Scientist: The target is a lipase from Gammaproteobacteria, possibly just one domain of it, and the binder is a 65-residue minibinder.

The target sequence is MRWLTSREKYFPGVYLLFFIISLFNLSSASYASFAQRDTVIAKPKMVVLIHGLMRTSTSMFFLKYYLKKQGYEVYSYNYPSAKRTLDEHSLQLNHFLHQLIAQHPTQPLYLVTHSMGGIIARKALANLPEKQMKYIGGLIMLAPPNQGSSLAQFTLSIIPGLPYFIKPLPELSTQNKNYLHQLPVPKIKIGIIAGRYDAKVPPHSAYLEGQQPPVVVNSTHTFIMNNAEVKRLITRFIEKGTF

The starting design is MTPKQIEALLEFTLGDDEPEPRRLIERIMEKGVDPAKVWKVLRAQFENDIDPEVLIDRLDALVNS

This is the structural model for those sequences.
């Protein structure tokens, strides 16, 4: 495909398979894994990947593969992004997290989100019982529209009937940010990563009051989860509690 | 839908800093592809949760038809 071919420098289809093989040949990681065999009873940290609007869980495929190789237990959360409101999506995610935590007691859980997925996660976590919040190790948001989306607002102004087909659009498009401003900020470790070349959610739109400024990487909006620096930052946040 | 509305929706859906999706939008507008046909493709994505690569291929097919 011409579109995928222009991306070959980062993740070409054929070169992706070669890249995956090269990761399996990283022998220096074997010595760290060998040392960890003496602590066989430790269960892996869990990571839930949450895609953005008009995406599927396949958008998170390369990040999922990377994190599994790092030893994490990874779940790709798939949801019909355009068909429900943010409130409805947040309720469904809350139910998923409740069940996942109940099925995996004592395993720390991290959420890694893309775009709208971060807003959904903020609300889902705010409604999680305190006893379950203890298992949430952190939230890592990639390009989150915490300050709203001017593009979403402009598109709605041009096509007022669009919410019939893209249900969460009004919640993302408010200029006064009343909906987004009123969303709770979970009392957990939060990391925010933004793309320098992101035209949909510029770094200033990812800002969240009370949190460290977004770490800015050389990426666009759509492929930020595939950026090599982002992958390293995610791993560091999970292991160290900060970027 | 009008050409202006379709352009706004294409920018919302595919508007990325990546050159190839941006060039595809430009080609759609330059060739005057029928807004109704573009809408039909975009509507199907919103209703069926298809991958961006499939959406791009379908839109490219419209430009070349």

What is the site like?

Colleague: It combines helices and loops. The target offers nonpolar side chains such as Met54, Leu151, Ile158, Leu162 and Phe165, alongside more polar stretches around Asp198 to Lys200 and Thr220 to Thr222. Nothing here is measured: the structures and all effects on binding are model predictions.

Scientist: Take Leu9Val, in the binder's first helix. Leu9 rests against the target's Ile159 and Leu162. Do you estimate that it improves, impairs or maintains binding?

Colleague: It likely maintains it, by the prediction. Val9 keeps Leu162 but lets go of Ile159, and binder Glu20 loses its hydrogen bond to target Ser6. A smaller nonpolar side chain seems adequate here. With no gain, the starting sequence remains the working design.

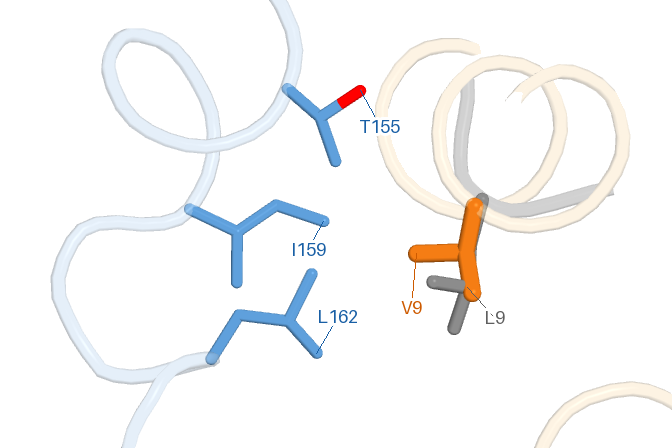
Leu9Val near target Thr155, Ile159 and Leu162, with the old side chain gray, the new one orange and the target's residues blue. Only one of the repeated predictions is pictured each time, with dashes for its possible hydrogen bonds; some don't hold up in repeat predictions, and the text doesn't count them.

Scientist: Now Gln5Asp, Ala8Ser and Ile56Tyr together. In helix 1, Gln5 hydrogen-bonds to the backbone of target Ile158 and lies against Ile158 and Ile159, while Ala8 also meets Ile158. Ile56, in helix 4, touches target Trp3. Is the predicted tag better, worse or tie?

Colleague: Far worse, so the variant is dropped. The model cannot place it reliably, leaving no new contacts to read. Putting a charge and a hydroxyl against isoleucines may be costly, but none of the replacements is isolated.

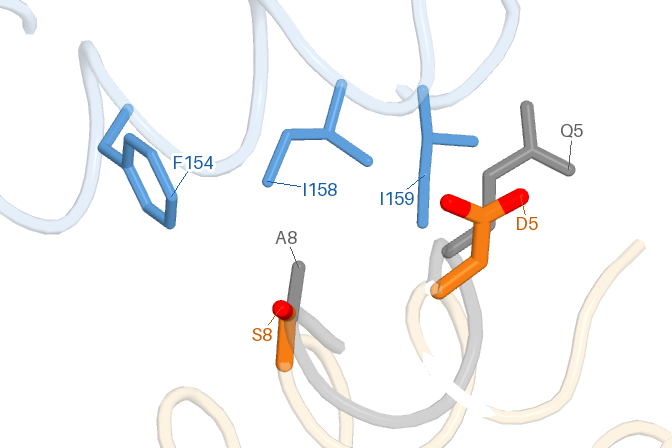
Gln5Asp and Ala8Ser beside target Phe154, Ile158 and Ile159.

Scientist: In the loop after helix 1, Asp16 sits against target Thr220 and hydrogen-bonds to Thr222. Is Asp16Ser expected to weaken or strengthen the binder's grip?

Colleague: Neither; the predicted grip is essentially unchanged, and Asp16 stays. Ser16 has no lasting contact, but binder Asp17 gains a hydrogen bond to the backbone of target His221, while nearing the like-charged Asp198. The loop may be able to trade one polar contact for another.

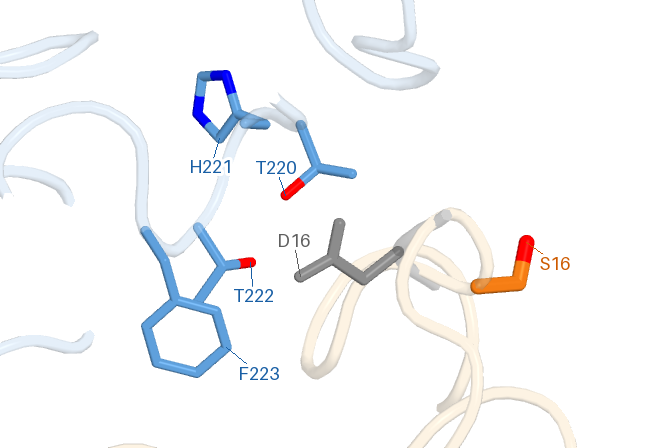
Asp16Ser with target Thr220, His221, Thr222 and Phe223.

Scientist: Consider Glu11Asp, Asp17Glu, Glu47Ile and Asp49Tyr. Glu11, in helix 1, grazes target Leu151 and Lys200, and Glu47, in helix 3, makes a backbone hydrogen bond to Lys83. From the loops, Asp17 meets target Tyr197 and Asp49 meets Pro80. Binding-wise, would I be glad or sorry to order this?

Colleague: Probably sorry; predicted binding gets worse, so it is set aside. No dependable arrangement of the complex emerges, and the contacts cannot tell us which replacement is responsible.

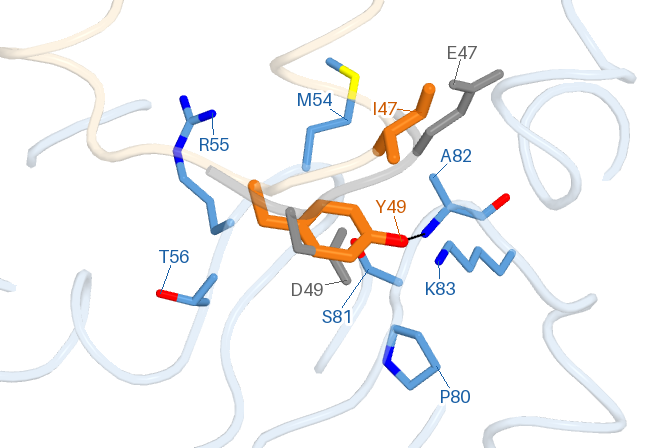
Asp49Tyr and Glu47Ile near target Met54 to Thr56 and Pro80 to Lys83.

Scientist: Gln45, in helix 3, only brushes target Met54. Is the computed effect of Gln45Leu on affinity positive, negative or null?

Colleague: Positive, and this becomes the working design. Leu45 settles against Met54, probably because a hydrocarbon side chain suits methionine better than a polar amide does. Binder Asp51 also gains contact with target Arg55 and a hydrogen bond to the Thr56 backbone, though binder Arg43 leaves target Phe165.

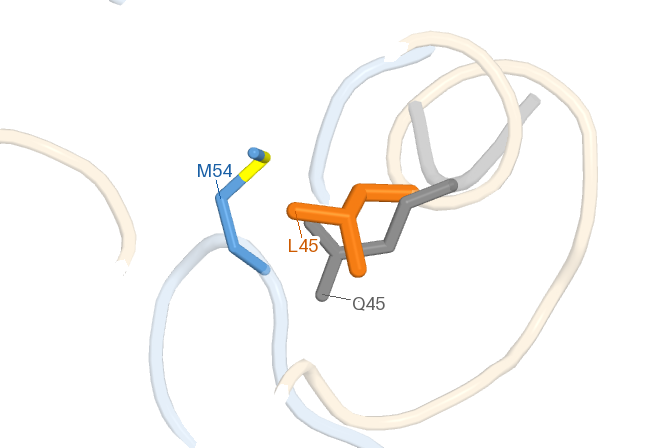
Gln45Leu beside target Met54.

Scientist: Pro52, in helix 4, leans on target Arg55. What is your estimate for Pro52Leu: does it improve, impair or maintain binding?

Colleague: The model says it likely maintains it, so the working design keeps proline. Leu52 leans on Arg55 too, while binder Asp51 exchanges its newly gained contacts for one with target Thr58. Either side chain can apparently lie along the arginine.

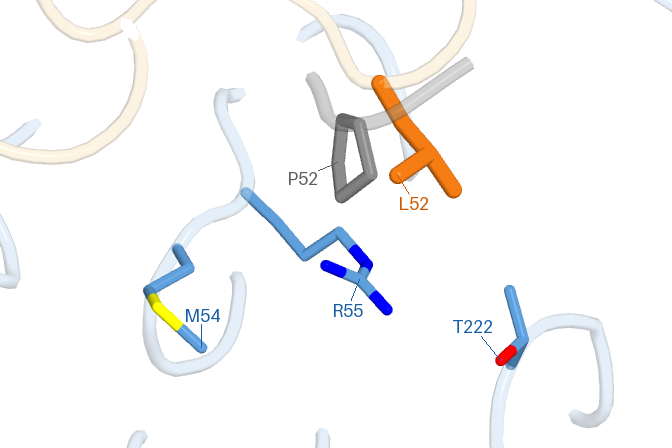
Pro52Leu with target Met54, Arg55 and Thr222.

Scientist: Take Ala8Asp, Asp17His and Asp60Leu. Ala8 sits against target Ile158, loop residue Asp17 now just skims Thr220, and Asp60, in helix 4, has no stable partner on the target. Better, worse or tie?

Colleague: Far worse in the prediction, with no trustworthy binding position, so none is kept. A carboxylate against Ile158 is a plausible problem, and the earlier variant with a polar residue at binder position 8 also fares badly. Both carry other replacements, so that is only a suspicion.

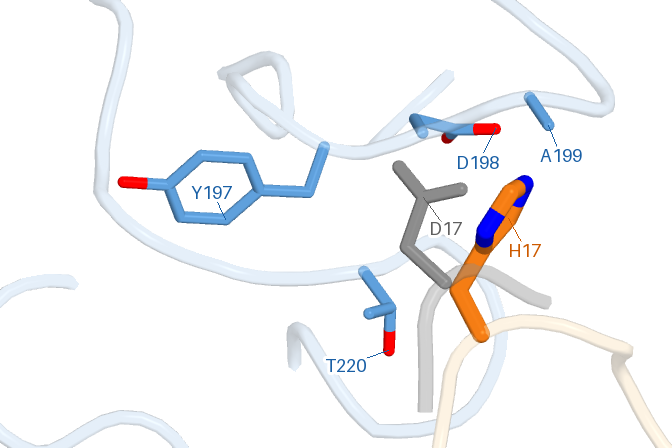
Asp17His near target Tyr197, Asp198, Ala199 and Thr220.

Scientist: What about Phe46Ile, Asp49Gln and Pro52Leu? Phe46, in helix 3, nestles against target Met54, Phe165 and Ile166. Asp49 grazes Thr56, Asn78 and Tyr79, and Pro52 meets Arg55. Does the modelled grip weaken or strengthen?

Colleague: It strengthens, and all three enter the working design. Ile46 and Leu52 keep their predecessors' partners, Gln49 has no persistent contact, and binder Arg43 returns to target Phe165. Since Pro52Leu alone is neutral, the gain probably involves the other replacements. Isoleucine may fit that nonpolar patch better, or shedding a charge may help; the contacts don't settle it.

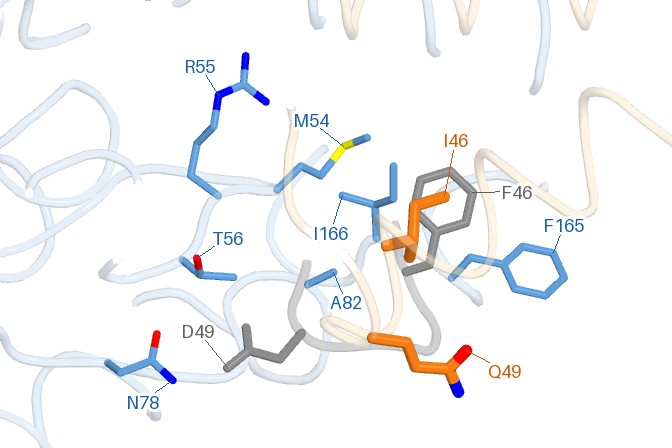
Phe46Ile and Asp49Gln with target Met54, Arg55, Thr56, Asn78, Ala82, Phe165 and Ile166.

Scientist: Now Asp16Gln, Leu45Met, Ile46Asn and Glu53Ile. Asp16 hydrogen-bonds along target Thr220 to Thr222, close to the like-charged Asp198. Leu45 touches Met54, Ile46 touches Met54, Phe165 and Ile166, and Glu53, in helix 4, holds nothing steadily. Would I be glad or sorry to order it?

Colleague: Probably sorry; modelled binding gets worse, and the working design stands. The binder shifts on the target. Met45 keeps Met54, but Asn46 gives up Phe165 and Ile166 for Ala82, and neither Gln16 nor Ile53 finds a steady partner. Binder Phe12 also loses target Met54. An amide probably suits the nonpolar patch poorly, although its effect isn't separated from the rest.

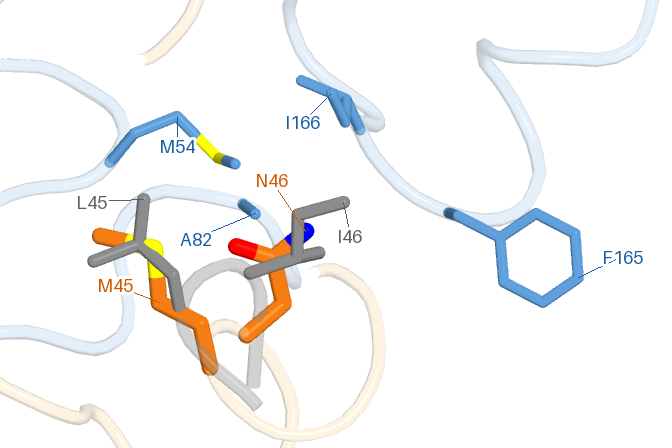
Ile46Asn and Leu45Met with target Met54, Ala82, Phe165 and Ile166.

Scientist: Back in helix 1, Leu9 now rests on target Leu162. Is the effect of Leu9Arg on affinity positive, negative or null?

Colleague: Strongly negative, as computed, so leucine stays. The model finds no convincing way to dock this variant. With valine tolerated and arginine not, the likely reason is that a long, charged side chain cannot be accommodated among these nonpolar target residues.

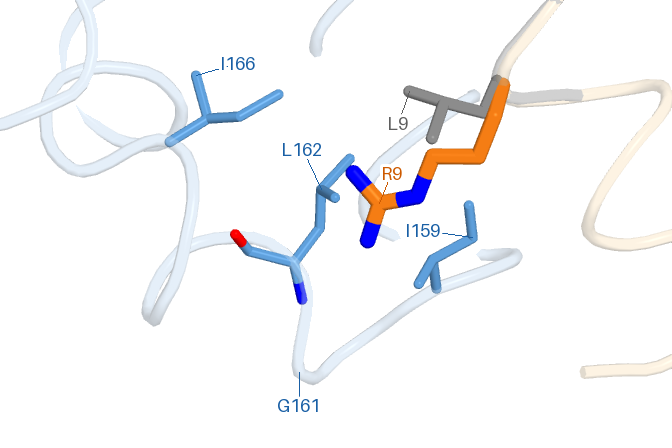
Leu9Arg laid onto the earlier design's pose, near target Ile159, Gly161, Leu162 and Ile166.

Scientist: In the same helix, take Lys4Gln, Glu11Asp and Phe12Tyr. Lys4 lies on target Ile158, and Glu11 brushes Leu151 and Lys200. Phe12 is surrounded by Leu53, Met54, Leu151, Ala152, Thr155 and Leu169, with a backbone hydrogen bond to Lys200. Do these improve, impair or maintain binding?

Colleague: They likely impair it greatly, by the prediction, and are discarded. Gln4 hardly reaches Ile158, and Asp11 only grazes Leu151. Tyr12 stays in the pocket, losing Met54 and adding Ile166 and Lys200, while binder Thr13 and Glu18 lose hydrogen bonds to target Lys200 and Thr220, respectively. Burying a hydroxyl in a largely nonpolar pocket could be expensive, but the other replacements may contribute.

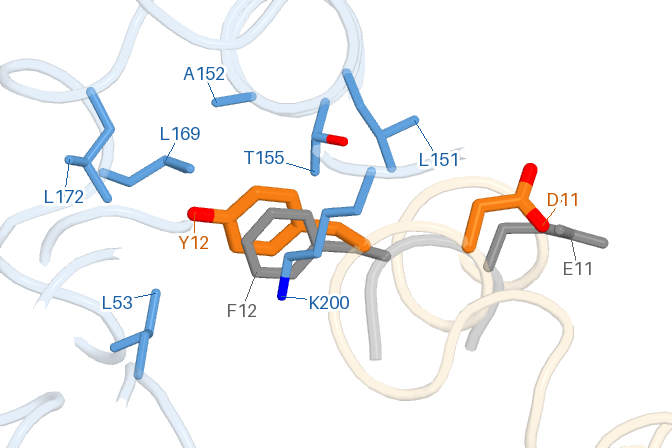
Phe12Tyr and Glu11Asp with target Leu53, Leu151, Ala152, Thr155, Leu169, Leu172 and Lys200.

Scientist: Consider Gln5Val, Gly15Trp and Asp51His. Gln5 has its hydrogen bond to target Ile158 and its packing with Ile158 and Ile159. In the loops, Gly15 skims target Ala199 and Lys200, and Asp51 skims Thr56 and Thr58. Better, worse or tie?

Colleague: The predicted tag is far worse, so nothing carries forward. The binder's placement is too uncertain to interpret. Valine cannot make glutamine's side-chain hydrogen bond, and tryptophan may crowd a loop that had glycine, but neither explanation is tested alone.

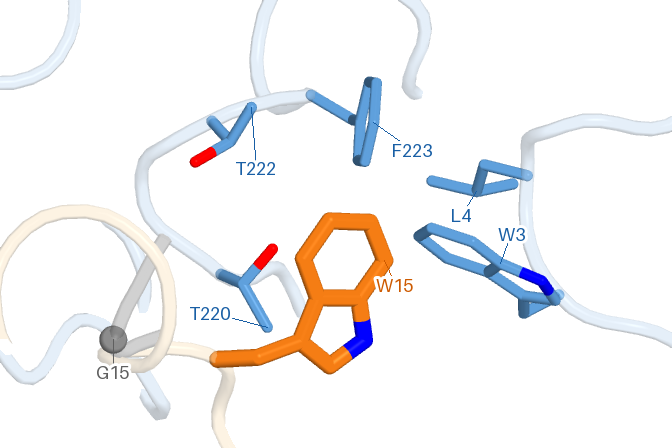
Gly15Trp laid onto the earlier design's pose, with target Trp3, Leu4, Thr220, Thr222 and Phe223.

Scientist: Glu11, in helix 1, still makes only glancing contact with target Leu151 and Lys200. Does Glu11Ile weaken or strengthen the grip?

Colleague: It is predicted to strengthen it, and Ile11 joins the working design. It packs against Leu151, plausibly extending the nonpolar surface beside binder Phe12. The loop contacts change too: binder Asp17 hydrogen-bonds to the backbone of target Ala199, while Asp16 leaves Thr220 and Thr13 loses its bond to Lys200.

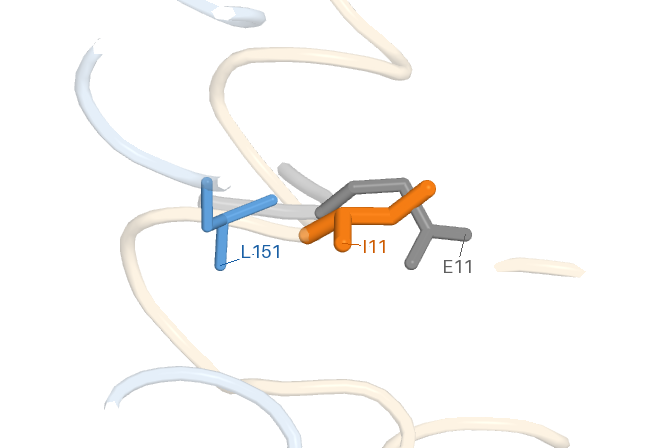
Glu11Ile beside target Leu151.

Scientist: Take Glu30Thr, Leu45Lys, Ile46Phe and Gln49Asp. Glu30, in helix 2, and Gln49 have no lasting target contacts. Leu45 meets target Met54, and Ile46 meets Met54, Phe165 and Ile166. Would I be glad or sorry to order this one?

Colleague: Probably sorry; predicted binding gets much worse, so it is left behind. Lys45 still touches Met54 and hydrogen-bonds to its backbone, but Phe46 misses Phe165. Asp49 only grazes the target, Thr30 stays clear, and binder Ala8 and Leu52 lose target Ile158 and Arg55, respectively. Undoing earlier replacements at 46 and 49 may hurt, as may a charge beside Met54. The added hydrogen bond evidently doesn't compensate.

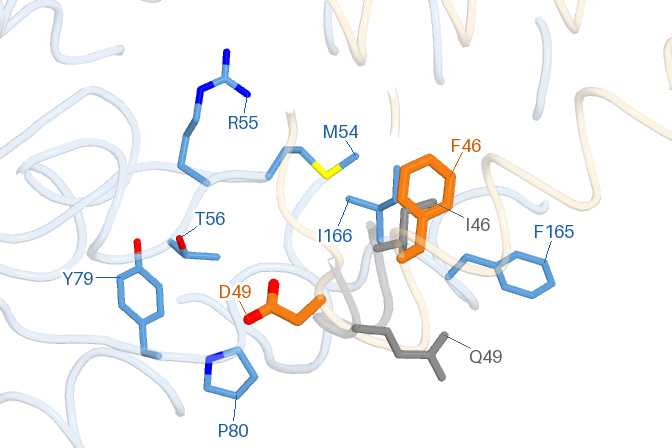
Ile46Phe and Gln49Asp with target Met54, Arg55, Thr56, Tyr79, Pro80, Phe165 and Ile166.

Scientist: Now Asp16Thr, Pro21Asn, Arg27Ser and Asp60Glu. Asp16 just brushes target Ala199, and Pro21, in helix 2, lies on target Trp3. Arg27, also in helix 2, and Asp60 have no steady partners. Is the effect on affinity positive, negative or null?

Colleague: The computed effect is positive, and all four are kept. Thr16 still only brushes Ala199, and the others make no stable contact. Binder Thr13 swaps a backbone hydrogen bond with target Arg55 for one with Lys200. Removing an acid near target Asp198 might help, but Asp16Ser was neutral earlier, and the contacts don't explain the gain.

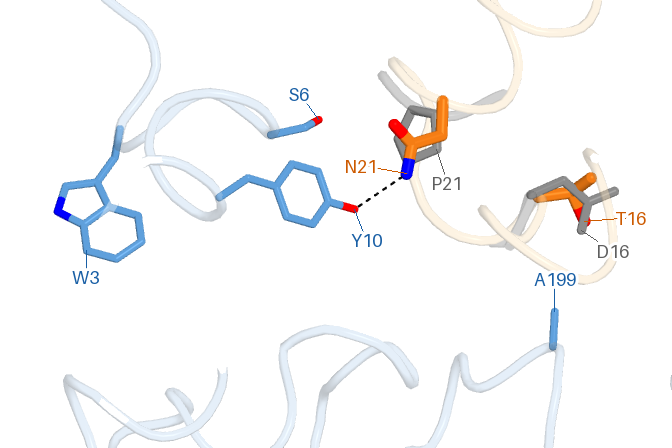
Pro21Asn and Asp16Thr with target Trp3, Ser6, Tyr10 and Ala199.

Scientist: Which design comes out best overall?

Colleague: That one, with a confidently modelled interface and far better predicted binding than the start. It carries Glu11Ile, Asp16Thr, Pro21Asn, Arg27Ser, Gln45Leu, Phe46Ile, Asp49Gln, Pro52Leu and Asp60Glu.

Its sequence is MTPKQIEALLIFTLGTDEPENRRLIESIMEKGVDPAKVWKVLRALIENQIDLEVLIDRLEALVNS

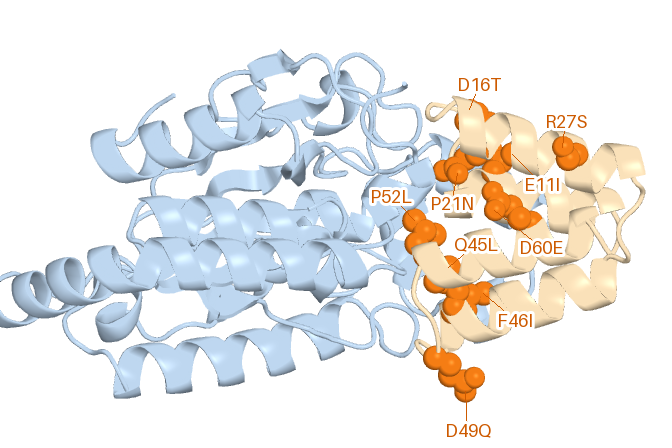
The whole final complex, with the target pale blue, the binder pale orange and side chains that differ from the start as orange spheres.

Scientist: So what does this target want from a binder?

Colleague: The predictions favor nonpolar packing from helices 1 and 3. In helix 1, binder Phe12 fills the pocket around target Leu53, Met54 and Leu151, a nonpolar residue at 9 covers Leu162, and Gln5 and Ala8 hold Ile158. In helix 3, Leu45 meets target Met54, while Ile46, Trp39 and Arg43 gather on Phe165. The clearest gains come from turning marginal polar contacts into nonpolar ones at binder positions 45 and 11, although Ile11 is not among the final model's firm contacts.

Around that core, binder Thr13, Asp17 and Glu18 supply hydrogen bonds, to target Lys200, to Ala199 and His221, and to Thr220, respectively. Positions 16 and 52 look more forgiving. The predictions argue most directly against arginine at 9. Less certainly, because they come with other replacements, they disfavor polar residues at 8 and 46, lysine at 45, tyrosine at 12, bulk at 15 and giving up Gln5.